# Designing a nanobody against a TusA-related sulfurtransferase

The target is a TusA-related sulfurtransferase from Aquificota: MAENLENINPDIVHDATGTYCPIPITELAKVVKQAKTGQIIELQADDEGAIQDVPAWCETTGNEYLGYIDEDGLLRFFVRKTQE

The starting nanobody, numbered sequentially like the target and not by an antibody scheme: DVQLQESGGGLVQAGGSLRLSCAASGSTSGIFMRGWWRQAPGKEREFVARIFTNGNTYLADSVKGRFTISIDSAENTLALQMNRLKPEDTAVYYCFAVDDGGYWGQGTQVTVSS

Folding the sequences together gives this model.
């Protein structure tokens, strides 16, 4: 079973709210590029398309998708950098 | 870096079809997602469709079942097949591509007459 997302302490929190496809994903890619391997990134977005895009990005790039939390339209996506 | 050029726009009667193309050139090996969005006069930009390099696609509810997105890998060309067009599909259509940055084309006009 995946970890309880509410107990995750992300290493990096990035705010992409107020943007729409493809911007949340370009922002995620930039943040993950700067992160160290093993770090957890919380990407915040309010574009519902990100629900499909974030896991697809992780699958394509080989990074680990941990899931997301929906807090009244604030989407908090959790990604672990597994690529160097 | 990456250059995108749309084509295939035009005037079509309601119920008709158009196929948009977006040719990519430059440093394209890092692109993992491409797609389309549109903007009608006086309206906000609207997401239309996207496709990832692994083949996964997503289309907006307003065009689902009518539009198909694809990549022609031999031509490095993104396509949008638009069927059963409606007047509300009238807009400038922009392609986009994503690596660790974002790239947009200049847009192509699609006009659907009733």
């Amino acid at each position: 079973m995946a970890e309880n997302l509410e107990n995750i302490n992300p290493d990096i929190v990035h705010d992409a709210t107020g943007t729409y496809c493809p911007i949340p994903i370009t922002e995620l890619a930039k943040v993950v590029k700067q992160a160290k391997t093993g770090q957890i990134i919380e990407l915040q977005a309010d574009d519902e398309g990100a629900i499909q895009d974030v896991p697809a990005w992780c699958e394509t790039t080989g990074n680990e998708y941990l899931g997301y939390i929906d807090e009244d339209g604030l989407l908090r996506f959790f990604v672990r950098k597994t690529q160097e | 870096d990456v250059q995108l050029q749309e084509s295939g726009g035009g005037l079509v009667q309601a119920g008709g079809s158009l196929r948009l193309s977006c040719a990519a050139s430059g440093s394209t090996s890092g692109i993992f997602m491409r797609g389309w969005w549109r903007q009608a006069p006086g309206k906000e930009r609207e997401f239309v469709a996207r496709i990832f390099t692994n083949g996964n696609t997503y289309l907006a509810d307003s065009v689902k079942g009518r539009f198909t997105i694809s990549i022609d890998s031999a031509e490095n060309t993104l396509a949008l097949q638009m069927n059963r067009l409606k007047p509300e599909d009238t807009a400038v259509y922009y392609c986009f591509a994503v690596d660790d940055g974002g790239y947009w084309g200049q847009g192509t006009q699609v006009t659907v007459s009733s």

Every structure and binding outcome discussed here is computed, and none is measured.

## The binder's CDR2, CDR3 and nearby framework

The first design makes F52M in the binder's CDR2, where phenylalanine packs against D53 and A56 on a target helix. The result is likely on par with the starting nanobody, which remains the parent, the best design so far. Methionine only grazes those residues, and the binder's M33 and F96 lose contact with target P22 and C21, respectively. The contacts do not explain why this costs so little.

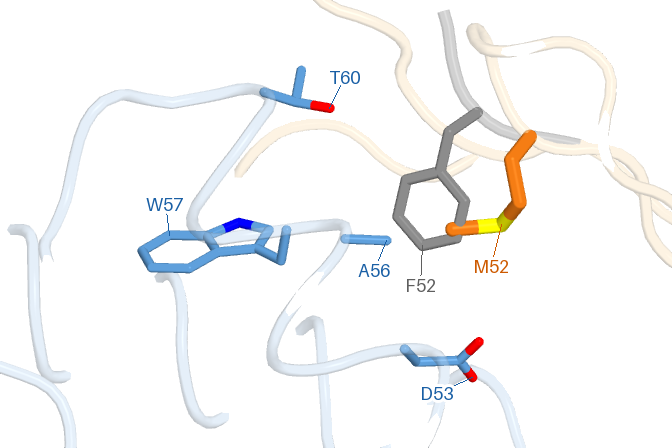
F52M beside target D53, A56, W57 and T60, with the old side chain in gray, the new one in orange and target residues in blue. Here and below, any dashes link polar atoms that lie close in one sampled model; the text follows the consensus of the predictions, so the two can differ.

G102R places a long, positive side chain in CDR3, where glycine hardly reaches target T26. Predicted binding is better, and this design becomes the parent. Arginine lies against target P22, I23 and T26 and hydrogen-bonds to T26, which may outweigh its closeness to the positive K30. Contacts shift elsewhere too: binder F52 and N54 now reach target T60, while binder R50 loses its hydrogen bond to the backbone of target G49.

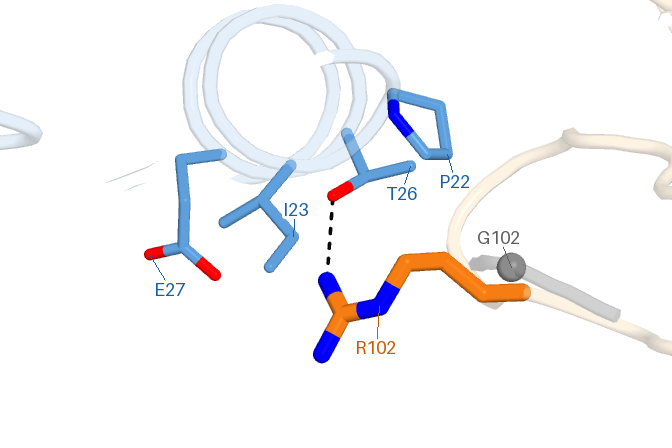
G102R with target P22, I23, T26 and E27.

R50L+F96N replaces a CDR2 arginine that forms a salt bridge with target D53 and a CDR3 phenylalanine that rests on target P22. Relative to the parent, the modelled interaction is far weaker, and the pair is dropped. No reliable binding arrangement emerges. Losing either the charge pair or the aromatic surface could be responsible, and this design cannot separate the two.

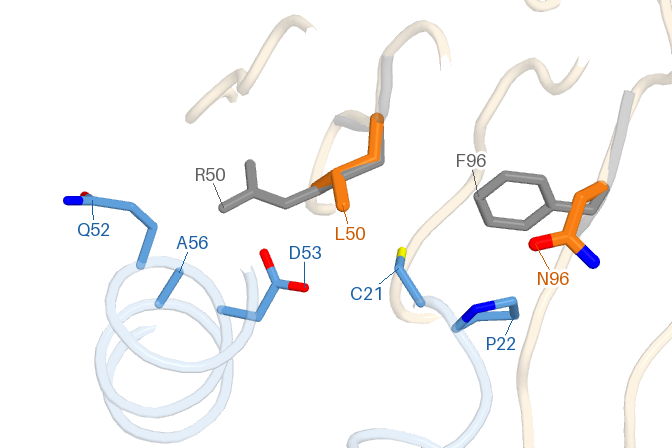
R50L+F96N laid onto the parent's pose, with target C21, P22, Q52, D53 and A56.

R102A shortens the binder side chain that covers target P22, I23 and T26. After this substitution the predicted affinity is lower, so the parent keeps R102. Alanine just brushes P22 and T26. Binder R50 regains its bond to the target's G49 backbone, but F52 and N54 lose target T60. The design largely undoes the changes that came with arginine, which plausibly explains the decline.

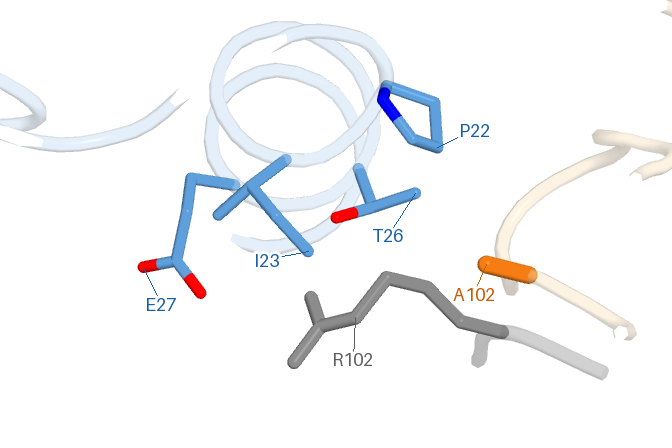
R102A with target P22, I23, T26 and E27.

## CDR2 and the helix carrying target D53

Y58R exchanges a CDR2 tyrosine that packs against target G49 and Q52. With arginine, the binder is expected to bind much more tightly, and this is the new parent. R58 retains the packing and adds a salt bridge to target D53, already the partner of binder R50. Arginine seems well suited here because its long stem can lie along the helix while its charged tip reaches the carboxylate.

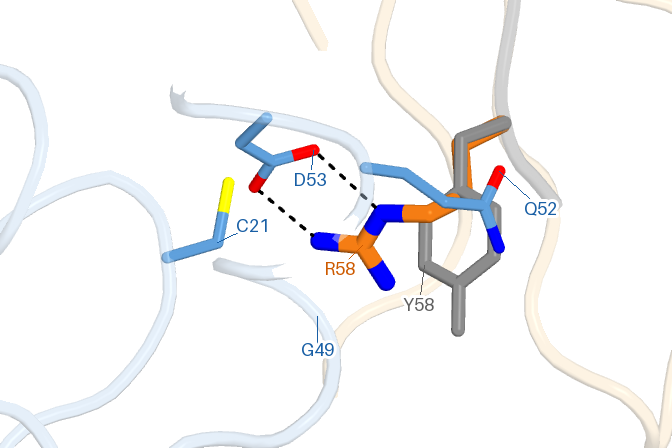
Y58R with target C21, G49, Q52 and D53.

R58G removes that side chain, which spans target G49, Q52 and D53. This is likely a much poorer binder than the parent, and R58 stays. Glycine makes no consistent contact with the target. Packing and charge disappear together, and the more flexible backbone may add to the cost.

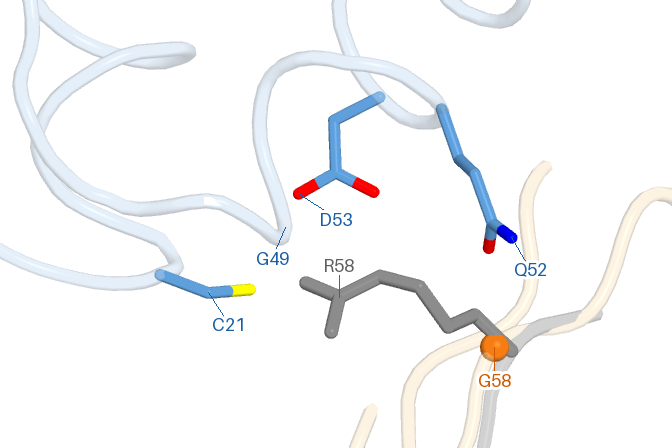
R58G with target C21, G49, Q52 and D53.

F52L puts a branched aliphatic side chain in place of the binder's ring, which in this parent covers target D53, A56, W57 and T60. Computed binding is far worse, and the substitution is discarded. Leucine merely skims target Q52, D53 and A56. Binder N54 loses its hydrogen bond to T60, binder N56 leaves A56, and binder R58 picks up a salt bridge with target D47, all suggesting a shifted fit. Leucine may be the wrong shape for this patch, although methionine was tolerated in the starting design, where the ring covered less of it.

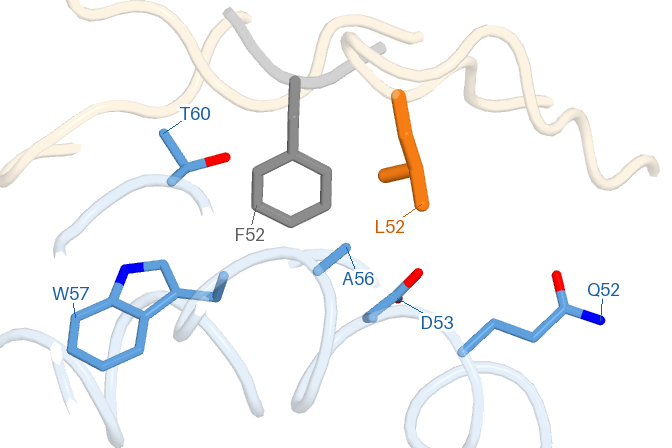
F52L with target Q52, D53, A56, W57 and T60.

## CDR3 near target T26 and K30

R102A is now made in the parent carrying R58. Here binder R102 packs against target P22, I23 and T26, forms a salt bridge with E27 and sits near K30. The substitution makes the predicted interaction stronger, and A102 is carried forward. Alanine again has little contact with P22 and T26, but binder D100 now settles against target A29 and K30.

The same substitution thus has opposite effects in parents that differ only at position 58. One reading is that, once R58 secures CDR2, the contacts of R102 matter less than its repulsion from target K30. A result from one background need not transfer to another.

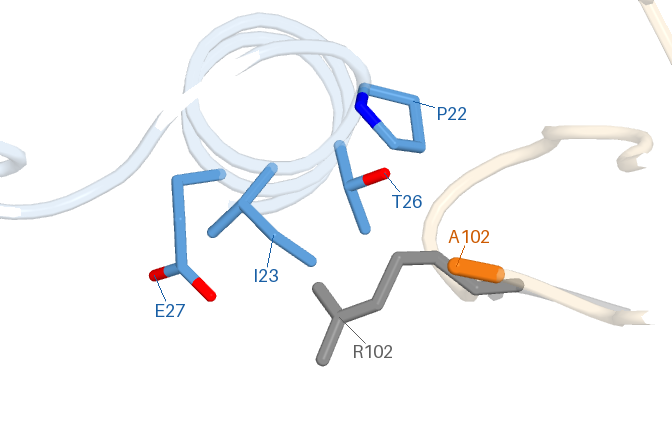
R102A in the R58 background, with target P22, I23, T26 and E27.

## CDR2 around target A56 and D53

N56Y enlarges a small polar binder residue that rests against target A56. The predicted affinity is much lower, so the parent is unchanged. Tyrosine still touches A56 and also reaches target E59, so the contacts offer no clear reason for the drop. Touching more of the target does not guarantee a better design.

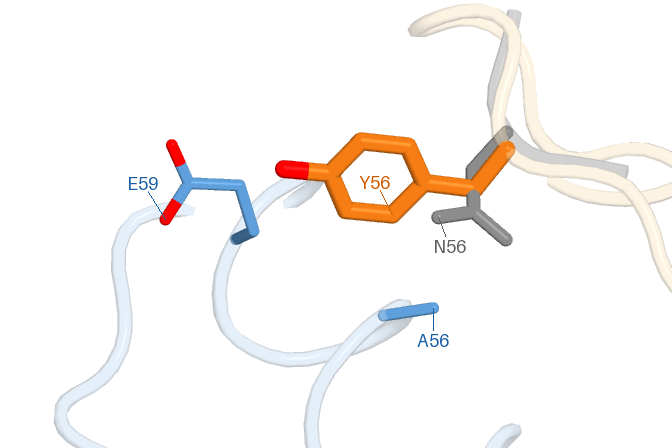
N56Y with target A56 and E59.

R50F+R58Q replaces the binder arginines that pair with target D53, of which R58 also packs against G49 and Q52. The binder is expected to bind far less tightly, and neither substitution is kept. The prediction finds no dependable placement on the target. Leaving D53 without its positive partners is a likely cause, though the share of each substitution is unknown.

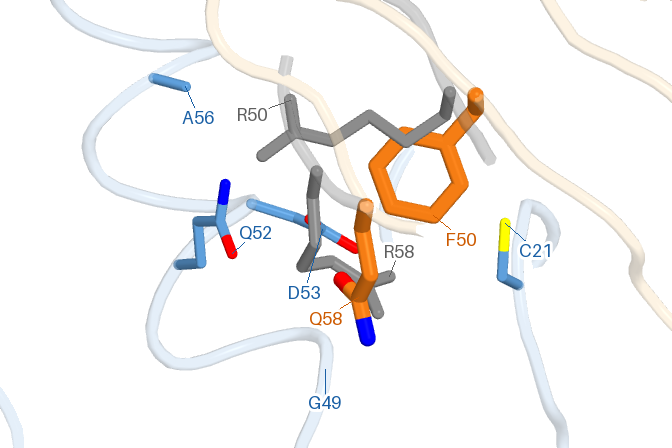
R50F+R58Q with target C21, G49, Q52, D53 and A56.

## CDR1 and the edge of CDR3

F32L+G101D changes two binder loops. In CDR1, F32 packs against target I25, A29 and W57, while in CDR3, G101 makes only glancing contact with target T26. The pair likely gives a better binder and becomes the parent. L32 rests on target T60 instead, and D101 lies at the fringe of T26 and K30. Binder N54 loses its packing on T60, and binder D100 its packing on K30. A negative charge near the target's lysine could help, as could a smaller residue at 32, but neither substitution is tested alone.

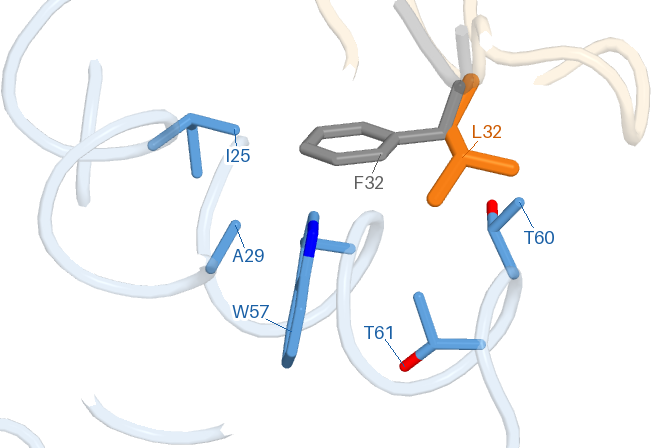
The F32L substitution with target I25, A29, W57, T60 and T61.

L32S+M33F alters neighboring CDR1 residues: L32 touches target T60, and M33 lies against target P22 and I25. Predicted binding is worse, and the parent stands. Serine scarcely reaches W57 and T60, while phenylalanine keeps methionine's partners without adding any. Lost packing at 32 or a stiffer, bulkier residue at 33 might account for the result.

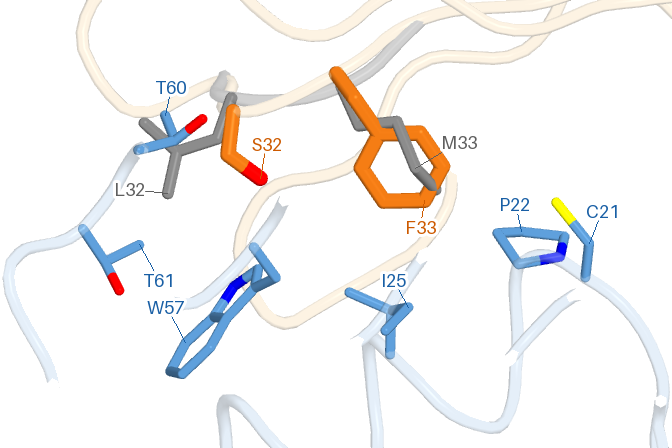
L32S+M33F with target C21, P22, I25, W57, T60 and T61.

## The binder's partners for target D53

R58H substitutes histidine for the arginine that lies along target G49 and Q52 and pairs with D53. The modelled interaction is weaker than the parent's, so arginine is retained. Histidine packs against Q52 and hydrogen-bonds to it, but no longer engages G49 or D53. Shorter and mostly uncharged at neutral pH, it apparently does only part of arginine's job. As with tyrosine and glycine, the salt bridge is missing.

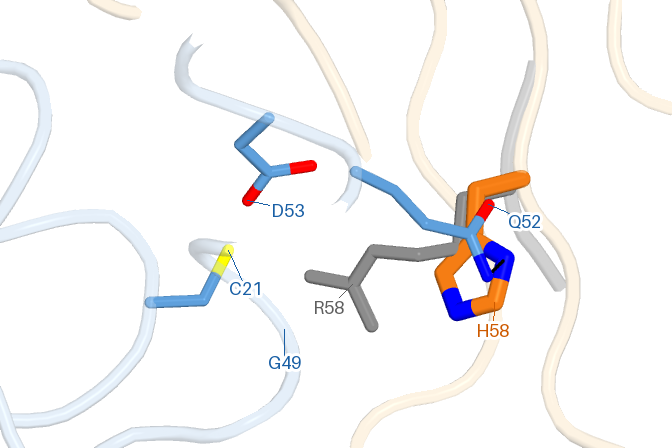
R58H with target C21, G49, Q52 and D53.

R50K keeps the positive charge of the binder residue that forms a salt bridge with target D53. The predicted affinity is much lower, and R50 stays. Lysine still makes the salt bridge and packs against target C21 and D53. However, binder F52 loses target W57 and T60, and binder N54 loses its hydrogen bond to T60. Charge alone seems insufficient: arginine's reach and flat guanidinium group may hold D53 in a geometry that suits the rest of CDR2.

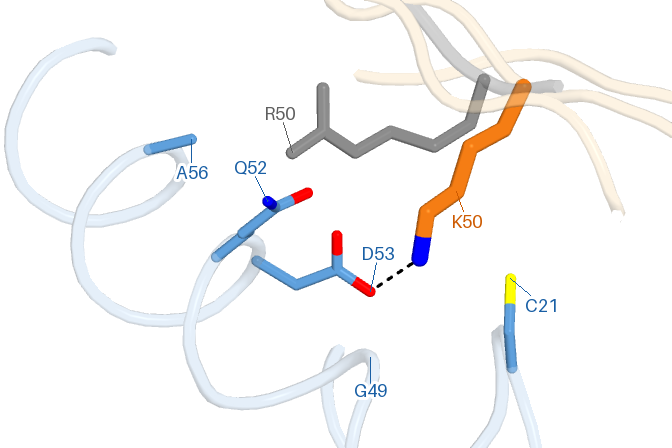
R50K with target C21, G49, Q52, D53 and A56.

R50Y offers a neutral ring with a hydroxyl in place of the same salt bridge to target D53. This binder is expected to bind much less tightly and is set aside. Tyrosine hydrogen-bonds to D53 and packs against it and C21. New hydrogen bonds join binder N56 to target E59 and the backbone of binder T57 to target Q52, while binder M33, N56 and F96 lose packing on target I25, A56 and C21, respectively. Together with lysine, this suggests that position 50 needs both arginine's charge and its shape.

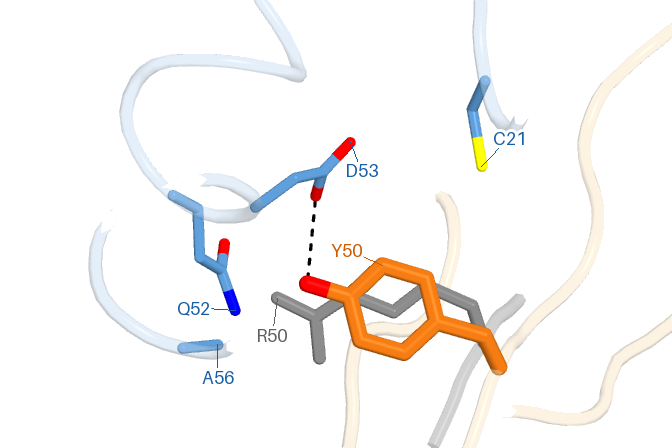
R50Y with target C21, Q52, D53 and A56.

## The patch around target W57 and T60

F52Y adds a hydroxyl to the binder ring that covers target D53, A56, W57 and T60. This is likely a poorer binder than the parent and is not adopted. Tyrosine keeps all of that packing and gains a hydrogen bond to the backbone of D53, so the contacts alone do not explain the outcome. Burying the hydroxyl may cost more in lost hydration than the bond repays.

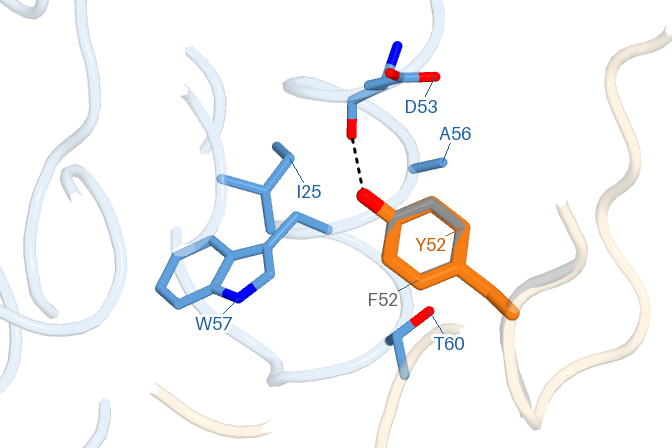
F52Y with target I25, D53, A56, W57 and T60.

F52A strips the ring from the same target patch. Computed binding is worse, and F52 remains. Alanine keeps only a faint contact with T60, and binder N54 loses its hydrogen bond there. Binder M33 leaves target P22 and packs against D53, A56 and W57, partly filling the vacancy. That compensation may be why alanine appears less damaging than leucine, although their parents differ.

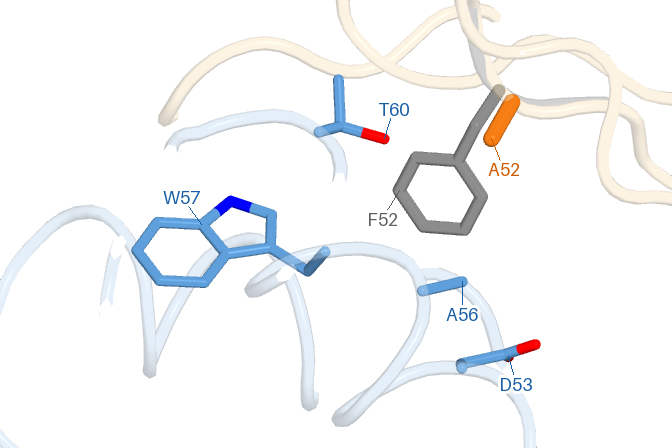
F52A with target D53, A56, W57 and T60.

L32K introduces a charge in CDR1, where leucine packs against target T60. The predicted interaction is neither stronger nor weaker, and the parent keeps leucine. Lysine touches target T60 and T61, and binder D100 regains contact with target K30. Lysine's hydrocarbon stem can probably stand in for leucine while its charged end stays in water.

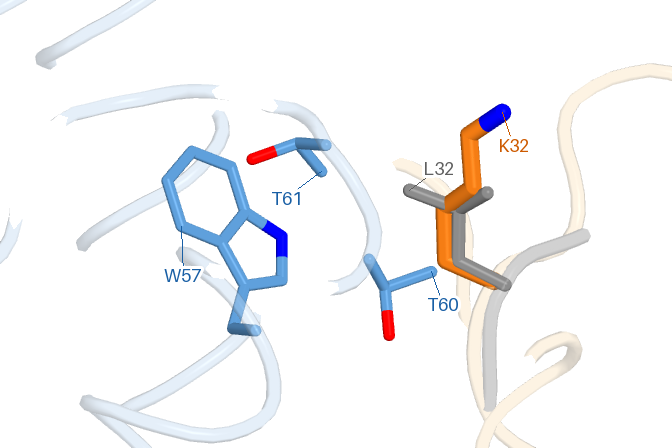
L32K with target W57, T60 and T61.

## The whole interface

The best design overall carries F32L+Y58R+G101D+G102A. It is predicted to bind far better than the starting nanobody, and its interface is modelled with confidence.

Its sequence is: DVQLQESGGGLVQAGGSLRLSCAASGSTSGILMRGWWRQAPGKEREFVARIFTNGNTRLADSVKGRFTISIDSAENTLALQMNRLKPEDTAVYYCFAVDDDAYWGQGTQVTVSS

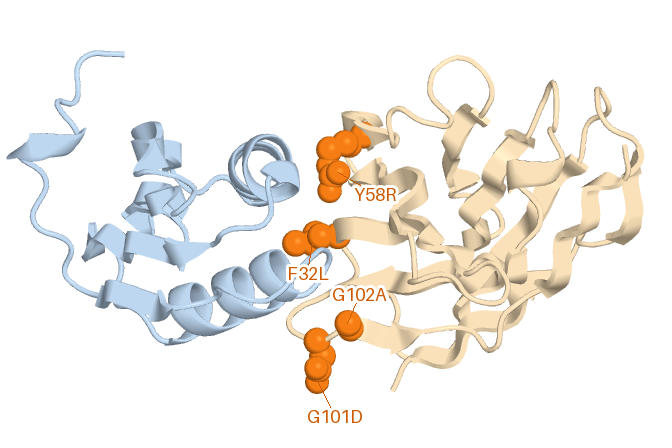
The final complex, with the target in pale blue, the binder in pale orange and side chains that differ from the start as orange spheres.

The predictions favor a binder that meets target D53 with arginines at both 50 and 58. R58, which also packs against target G49 and Q52, brings the largest single gain. Lysine or tyrosine at 50, and glycine, histidine or tyrosine at 58, are best avoided.

Further along that helix, the models prefer phenylalanine at binder position 52, covering target D53, A56, W57 and T60. Leucine, alanine and tyrosine all do worse, and methionine ties only in the starting background. Small polar neighbors complete the patch, with N54 hydrogen-bonding to target T60 and N56 resting on A56, where tyrosine is strongly disfavored. Position 32 accepts either leucine or lysine against T60.

Around the target's Y20, C21 and P22 loop and the adjoining I25 and T26, the modelled binder presents hydrophobic and aromatic side chains: M33, W37, F47, F96, V98 and W104. W37 also hydrogen-bonds to the backbone of C21. None of these is varied alone, so their individual importance is unknown.

Near target K30 and K33, the favored CDR3 is acidic and compact. Binder D100 packs against A29 and forms a salt bridge with K33, while D101 is supported only in combination with L32. Once R58 is in place, the predictions favor alanine over arginine at 102.